Editing an antibody Fv against a DUF1805 domain protein

The starting design was an antibody Fv that sat with both chains against a DUF1805 domain-containing protein from a Micrarchaeota archaeon. All structures and outcomes described here are predictions from a structural model, unverified by experiment.

Target sequence: MREQERRFIEEVLGRVLMINIGNLPMFIYKSTKRPGYIVSYYLDISASDKVGDVAAVCGAVRSKEEFLRAKLIAVTSWAEKIGLKSGMQVKRAIKILEEYK

Starting design: VH: DVQLQESGPSLVKPSQTLSLTCSVTGDSIGIGDWSWIRKFPGNRLEYMGYVLLNGKIHYNPSLKSRISITRDTSKNQYYLDLNSVTTEDTATYYCANGVLTYWGQGTLVTVSA VL: DIVLTQSPATLSVTPGNSVSLSCRASQSIDNDLHWYQQKSHESPRLLIKFASTRDSGIPSRFSGSGSGTDFTLSINSVETEDFGMYFCQQDRSTIDTFGGGTKLEIK

Predicted starting complex, target first:
């Protein structure tokens, strides 16, 4: 049944934060169970890696839907251990973040 | 208002390198991801590869040894080089953003002796 | 590699009638399936994202359904401006793939 997949997209879109921080919006998804997050453009991935975060960054996007379709440009070593990688779709990475362990 | 425009030669001889430029206006290429796609005669589309904002590149494995994607953020342009072309590389070439919502007009490149 | 198989290759329809276009994936892609329209001498235009969500400005006669491996684009009451090529595209893998396309033409 397709309803389960449609409901997942709707729930994720509702949890994506959009912050008009300046000229380019910032999009943030924070996992609901274990710590993990994905940020558009602004995240210093090296800093997140040093503090031990499960984290990833994608490029600049202009809507929540574009954020979900975006591809990760970098991930922390901690995120790699649970299966996140460069080139992965943000939506897929979110599903991994919500399901790991 | 993002706009993309392909430019380059319309005719390339076999064994040469096909080189195309995508000029982008209305957005900075240094903060986004950018793609090349081609459409063969017979309407088959092939995703060729993309460059991420940090400069990291992902190529279609079928093209890996022949393709190069580069960019010049000061000119707001990115480029496709396809080496050692054959007549099988005749196609309309498109540039597009990473999520494929903005496309160039396309440029037909014919590979012929 | 994720293969998308579109059928039929060509679909002839009289304006005013409704049609359905099929896209089948070689493995599950959940709802990471998007539909594009390409008219003659134009670039592709996004119609449907995430299998079923219309892009901004797309007429309501276009709708998408499906998940996993089987996806459908439906056009209710086809208009003359709808003739052209239709492609499905998946972006679940690192490198996107496209279906072979369906040509929608006037009967």
């Amino acid at each position: 049944m397709r309803e389960q997949e449609r409901r997942f997209i709707e729930e994720v879109l509702g949890r994506v934060l959009m912050i008009n921080i300046g000229n380019l919006p910032m999009f943030i998804y924070k996992s609901t169970k274990r710590p993990g997050y994905i940020v558009s453009y602004y995240l210093d991935i090296s800093a997140s890696d040093k503090v031990g975060d499960v984290a990833a960054v994608c490029g600049a996007v202009r809507s929540k839907e574009e954020f979900l379709r975006a591809k990760l440009i970098a991930v922390t070593s901690w995120a790699e251990k649970i299966g996140l990688k460069s080139g992965m779709q943000v939506k897929r990475a979110i599903k991994i973040l919500e399901e790991y362990k | 208002d993002v706009q993309l425009q392909e430019s380059g030669p319309s005719l390339v001889k076999p064994s040469q390198t096909l080189s195309l430029t995508c000029s982008v206006t209305g957005d900075s290429i240094g903060i986004g991801d950018w793609s090349w796609i081609r459409k063969f005669p017979g309407n088959r589309l092939e995703y060729m590869g993309y460059v991420l904002l940090n400069g990291k590149i992902h190529y279609n494995p079928s093209l890996k040894s022949r393709i190069s994607i580069t960019r010049d953020t000061s000119k707001n342009q990115y480029y496709l080089d396809l080496n050692s072309v054959t007549t099988e590389d005749t196609a309309t070439y498109y540039c597009a953003n990473g999520v494929l919502t903005y496309w160039g007009q396309g440029t037909l490149v014919t590979v012929s002796a | 590699d994720i293969v998308l198989t579109q059928s039929p290759a060509t679909l002839s329809v009289t304006p005013g009638n409704s049609v359905s276009l099929s896209c089948r994936a070689s493995q599950s892609i959940d709802n990471d399936l998007h539909w594009y329209q390409q008219k003659s001498h134009e670039s592709p235009r996004l119609l449907i994202k995430f299998a079923s969500t219309r892009d901004s400005g797309i007429p309501s006669r276009f709708s998408g359904s499906g998940s996993g491996t089987d996806f459908t684009l439906s056009i209710n009451s086809v208009e003359t401006e709808d003739f052209g090529m239709y492609f499905c595209q998946q972006d679940r893998s690192t490198i996107d793939t496209f279906g072979g396309g369906t040509k929608l033409e006037i009967k």

Numbering runs sequentially along each chain, and binder residues are marked heavy or light. The heavy loops lay across target Y41, G59, A60 and I73, while the light chain met the helices bearing target E5, I9 and K91. Both chains converged on target R69 and K71, which formed salt bridges with light D91 and light D96, respectively. This was the first working design.

The first mutant was heavy N54D + light D30S. Heavy N54 hydrogen-bonded to the backbone of target I73, and light D30 paired with target K95 while lying near the like-charged E5. Predicted binding was about the same as the working design's. The serine gained a hydrogen bond to target E5, but the backbone bond and salt bridge were lost, so the changes may have cancelled. Neither was kept.

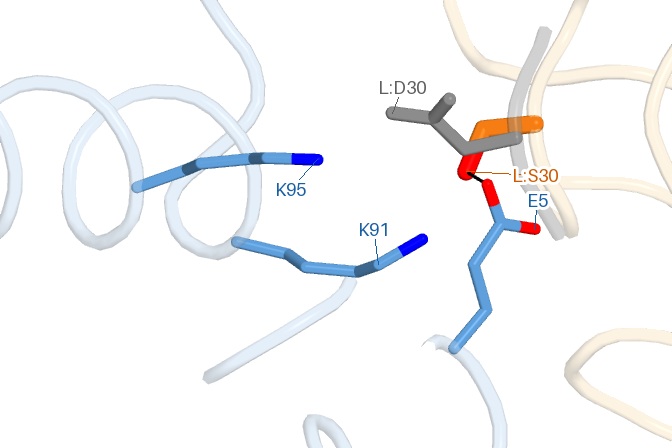
Light D30S beside target E5, K91 and K95, with the old side chain gray, the new one orange and target residues blue. Each close-up shows one of several predicted models, with close polar atoms joined by dashes; the text counts only contacts that most of the models share.

Next came heavy K56M + heavy G98Y. The lysine only grazed target I73 and S86, and the glycine, in CDR-H3, made no lasting contact. The prediction was strongly favorable, and this became the working design. Heavy M56 rested on target S86 and G87, and heavy Y98 lay against target K71, probably filling space that glycine had left empty.

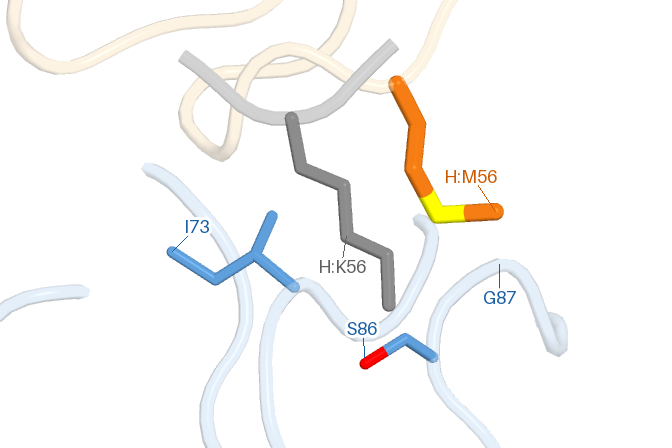
Heavy K56M with target I73, S86 and G87.

Heavy Y98G took that ring off target K71 while leaving the methionine in place. The computed verdict was strongly detrimental. The glycine again held nothing, and because this edit came alone, it showed that the tyrosine mattered in its own right. Heavy Y98 stayed.

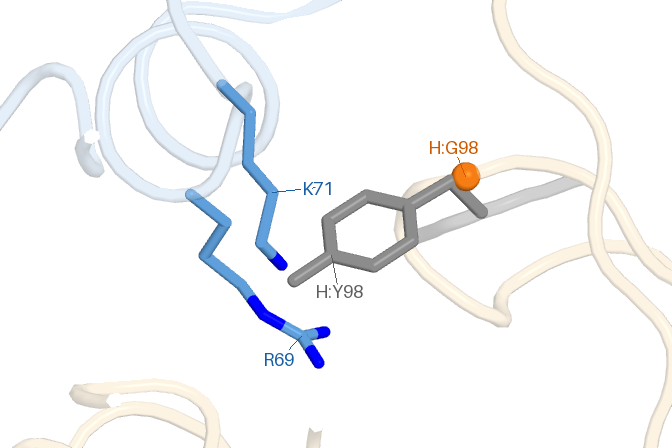
Heavy Y98G with target R69 and K71.

Heavy G30F + light H34D changed a glycine that brushed target Y41 and a histidine that lay against target R69 and hydrogen-bonded to it. The pair was predicted to disfavor binding heavily and was dropped. The Fv could not be placed reliably, so there were no new contacts to explain the loss.

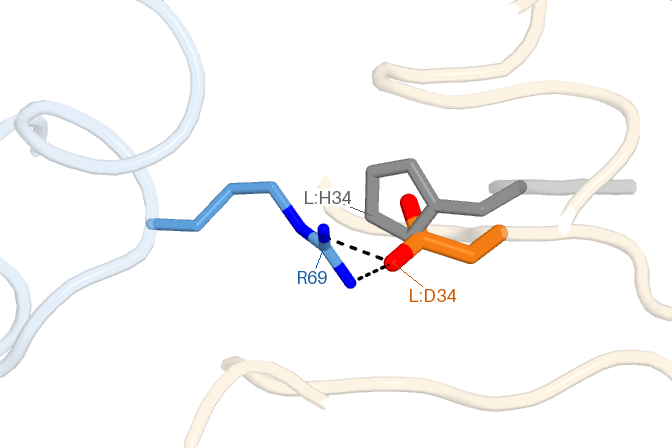
Light H34D with target R69.

In heavy I31T + light D32I, the original isoleucine touched target Y41 and A60, sharing a backbone hydrogen bond with the latter, and the aspartate paired with target K91. This mutant was predicted to bind far more weakly than the working design. It had no dependable bound structure, though losing nonpolar surface and a salt bridge together was a plausible cause.

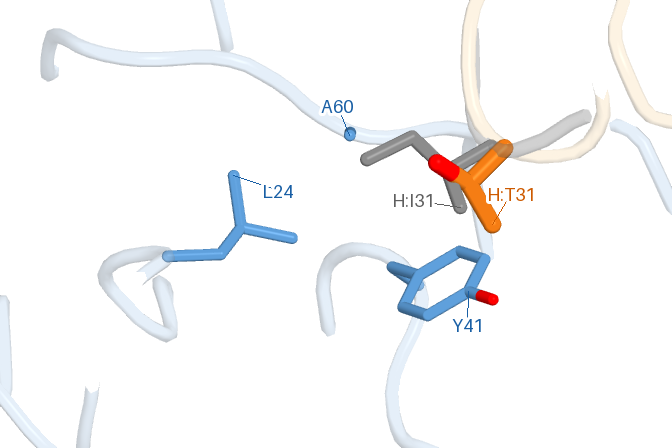
Heavy I31T, overlaid on the earlier design's pose, with target L24, Y41 and A60.

Heavy L52F enlarged a CDR-H2 residue that leaned on target K71. Its modelled effect was favorable, and it joined the working design. The ring reached target G59, K71 and I73, probably covering this patch better than leucine could. Heavy D33 and heavy Y98 also gained hydrogen bonds to the target backbone at A60 and G59, respectively, although heavy I31 let go of target A60 and heavy D27 lost its salt bridge to target R62.

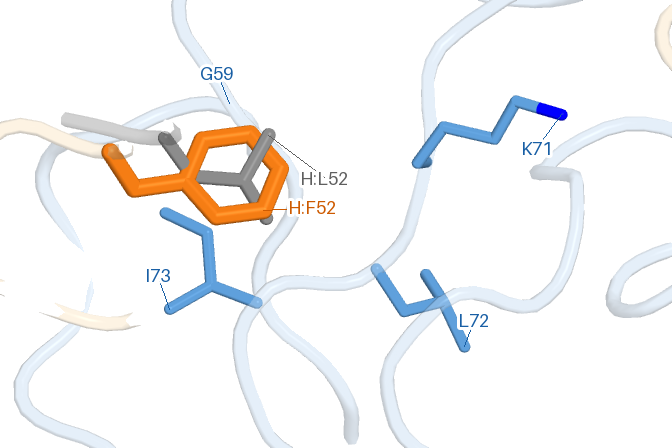
Heavy L52F, with the old binder overlaid on the new pose, beside target G59, K71, L72 and I73.

Light D32S + light R92L removed two charges. The aspartate bonded to target Q89 and K91, and the arginine pressed against the target's own R92. The computed verdict was beneficial, and both edits were carried forward. The serine hydrogen-bonded to both former partners, the leucine made only glancing contact, and light T94 gained a bond to the backbone of target G87. Relief of repulsion between the arginines was a likely reason, though neither edit was tested alone.

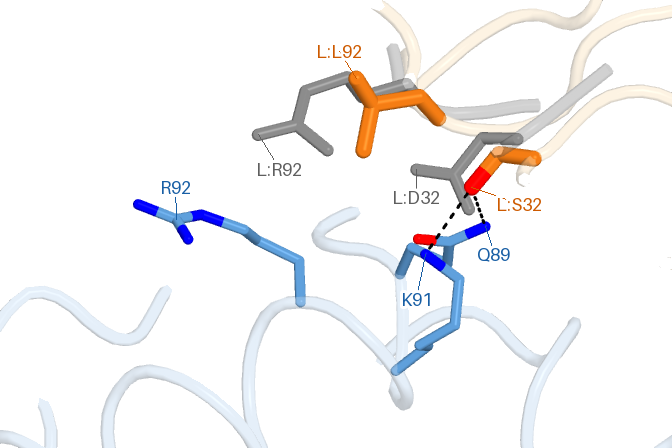
Light D32S + light R92L with target Q89, K91 and R92.

Heavy T101S + light D91N made two chemically modest changes. The threonine touched and hydrogen-bonded to target E66, while the aspartate paired with target R69 and hydrogen-bonded to K71 and Q89. Applied to the working design, they were predicted to disfavor binding greatly. No trustworthy pose emerged. Neutralizing the partner of target R69 may have been costly, but the threonine's lost methyl group could also have mattered.

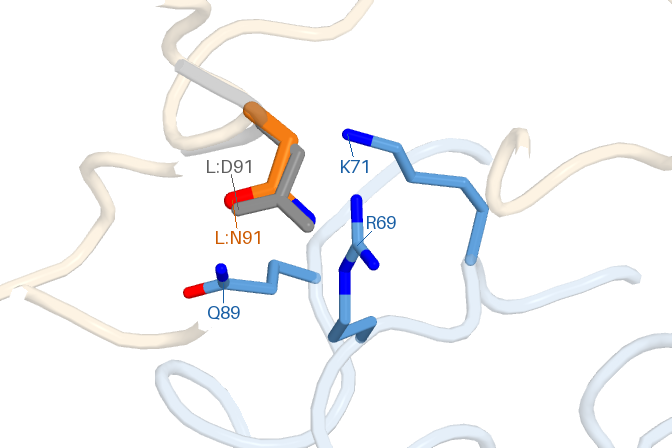
Light D91N, overlaid on the earlier design's pose, with target R69, K71 and Q89.

Light S32Y + light D91Y put aromatic rings in place of the serine bonded to target Q89 and K91 and the aspartate paired with target R69. The mutant was a far weaker predicted binder, and its position on the target was uncertain. The rings may have crowded a polar site suited to short side chains.

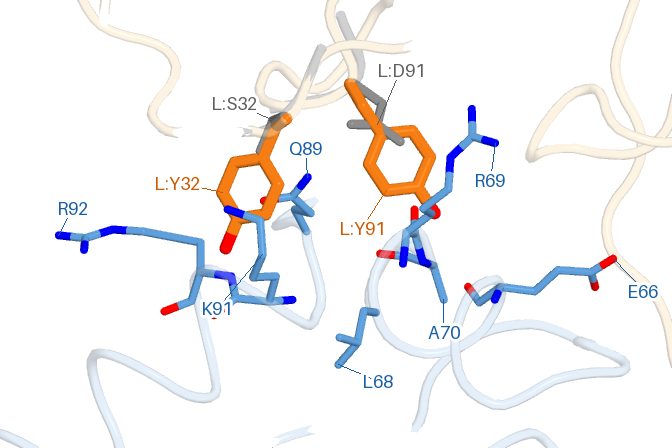
Light S32Y + light D91Y, overlaid on the earlier design's pose, with target residues including R69, Q89 and K91.

Heavy Y98R + heavy Y102V replaced two CDR-H3 tyrosines. The first now contacted target G59, V61, A70 and K71, and the second rested on target R62. The prediction was strongly unfavorable. The arginine found the backbone of target R69 but brought positive charge beside K71, and the valine lost touch with the target. Repulsion and reduced packing probably both contributed.

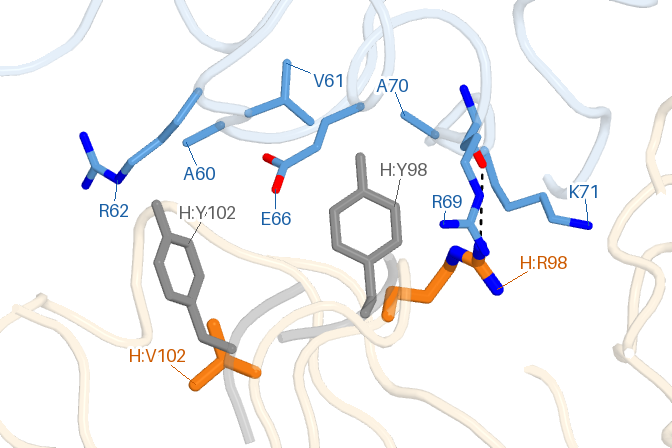
Heavy Y98R + heavy Y102V with target residues including R62, R69 and K71.

Heavy Y50E + light N31Y altered residues lying against target K71 and E5, respectively. The modelled verdict was strongly detrimental. Yet the glutamate formed a salt bridge with target K71, and the new tyrosine touched target E5, R6 and I9 and bonded to the backbone of R2. Some hydrogen bonds disappeared elsewhere, including that from light D91 to target K71, but the contacts did not readily explain so large a loss.

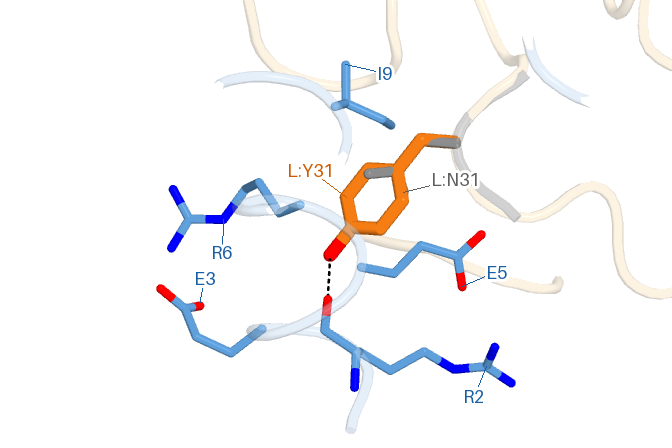
Light N31Y with target R2, E3, E5, R6 and I9.

Heavy Y98F + light F50V removed the hydroxyl from a tyrosine bonded to the backbone of target G59 and shrank a CDR-L2 residue nestled among target I9, E65, L68, R69 and K91. These edits were expected to disfavor binding sharply. Heavy F98 retained only target A70 and K71, and light V50 only target R69. Either loss of contact could have accounted for the result.

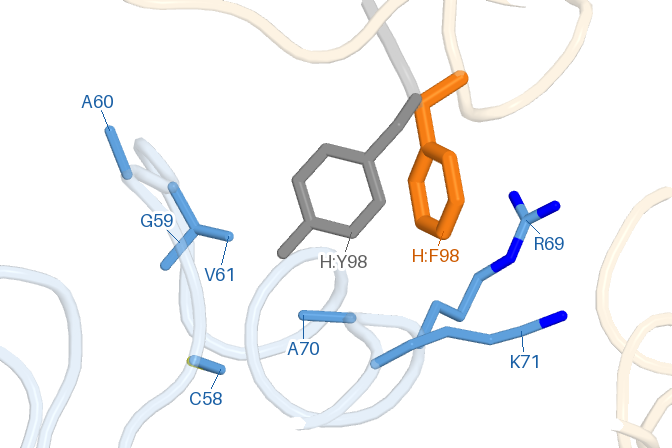
Heavy Y98F with target residues including G59, V61, A70 and K71.

Light S52T + light L92N concerned the rim, where the serine skimmed target R6 and the leucine skimmed target K71, Q89 and R92. The mutant was predicted to bind more weakly than the working design. Both new residues remained marginal, and light T94 lost its bond to target G87, so the cost may have been indirect.

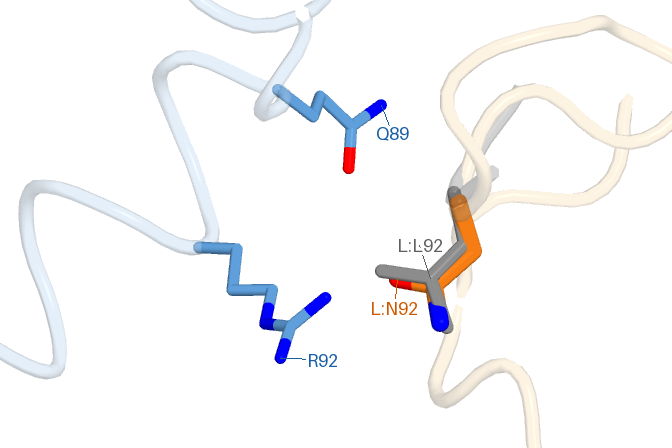
Light L92N with target Q89 and R92.

Heavy V99I + light D91E added a carbon to each of two partners of target R69. The valine lay against target E66 and R69 and bonded to the latter through its backbone, and the aspartate supplied the salt bridge. The computed effect was strongly unfavorable. Isoleucine kept the valine's contacts, while glutamate kept the bridge but lost the hydrogen bonds to target Q89. This suggested that length mattered here as well as charge.

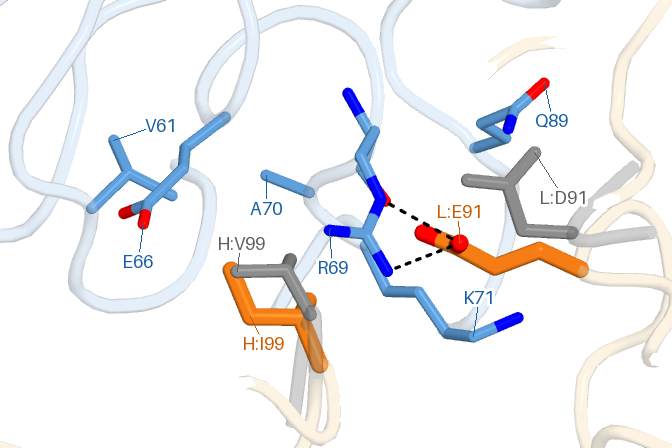
Heavy V99I + light D91E with target residues including E66, R69, K71 and Q89.

Heavy V99P + light S32D changed the same valine on target E66 and R69 and restored aspartate in place of the serine bonded to target Q89 and K91. The predicted verdict was strongly detrimental. Local contacts survived and the salt bridge to target K91 returned, but heavy D33 lost target A60 and heavy Y50 lost target K71. Proline's constrained backbone may have shifted the heavy loops, though its share was not isolated.

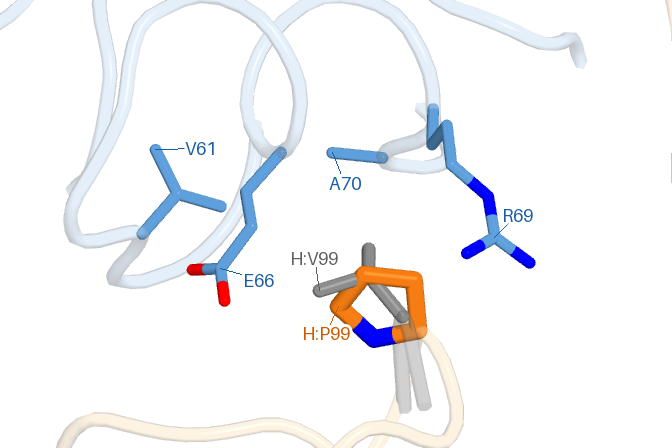
Heavy V99P with target V61, E66, R69 and A70.

Light D91Q + light S93G edited CDR-L3 at the aspartate paired with target R69 and at a serine whose backbone bonded to target K71. The combination was modelled as greatly disfavoring binding, with no credible placement of the Fv. The missing charge and a more flexible loop were both possible causes.

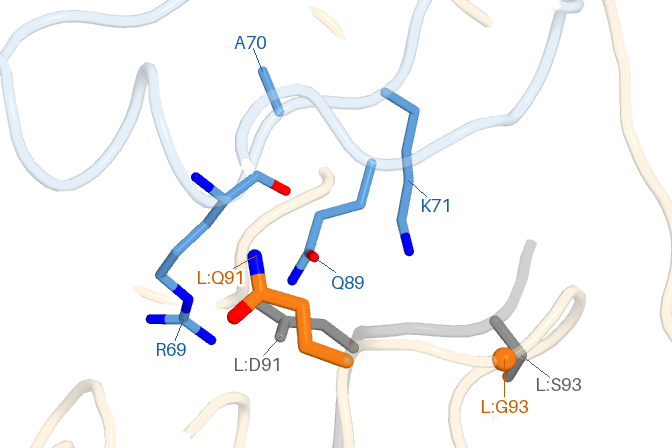
Light D91Q + light S93G, overlaid on the earlier design's pose, with target R69, A70, K71 and Q89.

Light F50W enlarged the ring seated among target I9, E65, L68, R69 and K91. Predicted binding was little different from the working design's, so phenylalanine stayed. Tryptophan covered much the same patch, trading target E65 for Q89, while a few contacts elsewhere lapsed. The site appeared to accept either ring.

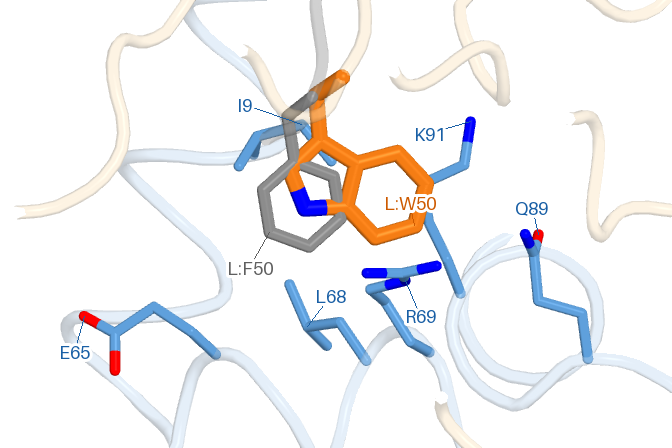
Light F50W with target I9, E65, L68, R69, Q89 and K91.

Light N31D + light F50Q changed the asparagine touching target E5 and made that same ring position polar. The prediction was strongly unfavorable. The aspartate gained a salt bridge to target K91, but glutamine scarcely reached the patch the ring had covered. The new charge pair probably could not repay the lost packing.

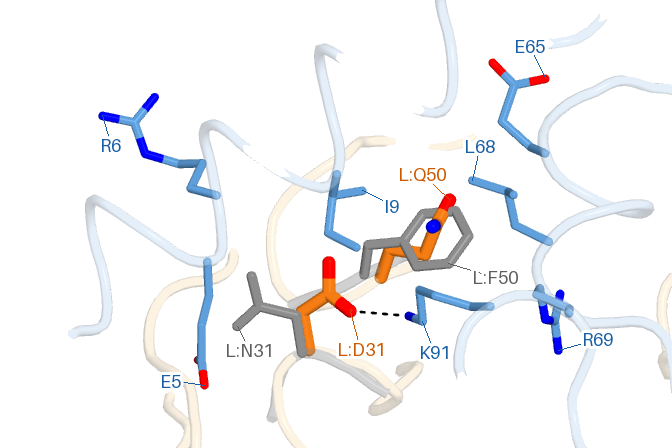
Light N31D + light F50Q with target residues including E5, I9, L68, R69 and K91.

The best design overall carried heavy L52F + heavy K56M + heavy G98Y + light D32S + light R92L. It was predicted to bind far better than the start, with a confidently modelled interface.

Final design: VH: DVQLQESGPSLVKPSQTLSLTCSVTGDSIGIGDWSWIRKFPGNRLEYMGYVFLNGMIHYNPSLKSRISITRDTSKNQYYLDLNSVTTEDTATYYCANYVLTYWGQGTLVTVSA VL: DIVLTQSPATLSVTPGNSVSLSCRASQSIDNSLHWYQQKSHESPRLLIKFASTRDSGIPSRFSGSGSGTDFTLSINSVETEDFGMYFCQQDLSTIDTFGGGTKLEIK

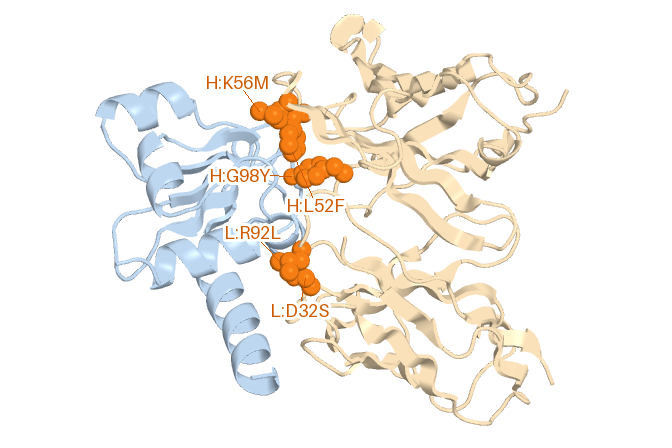
The whole final complex, with the target pale blue, the binder pale orange and side chains that differ from the start as orange spheres.

Against this target, the predictions favor aromatic side chains around K71 and the neighboring G59 loop. Tyrosine at heavy 98 and phenylalanine at heavy 52 have the clearest support, since single edits tested each. Paired edits also argue for keeping tyrosine at heavy 50 and heavy 102, whereas the value of heavy M56 is unresolved. At light 50, the predictions favor phenylalanine or tryptophan over the nonpolar surface of target I9 and L68.

Around target R69, they favor a closely fitted set of partners: light D91, light H34 and heavy V99. Every replacement of light D91 fared far worse, although always alongside another edit. Near target Q89, K91 and R92, the favored combination is a small polar serine at light 32 with an uncharged leucine at light 92. The changes to avoid are shrinking the interface rings, neutralizing or lengthening light D91, and placing positive charge beside target K71 or R92. An added salt bridge is not enough to expect stronger binding when it comes at the expense of an aromatic contact.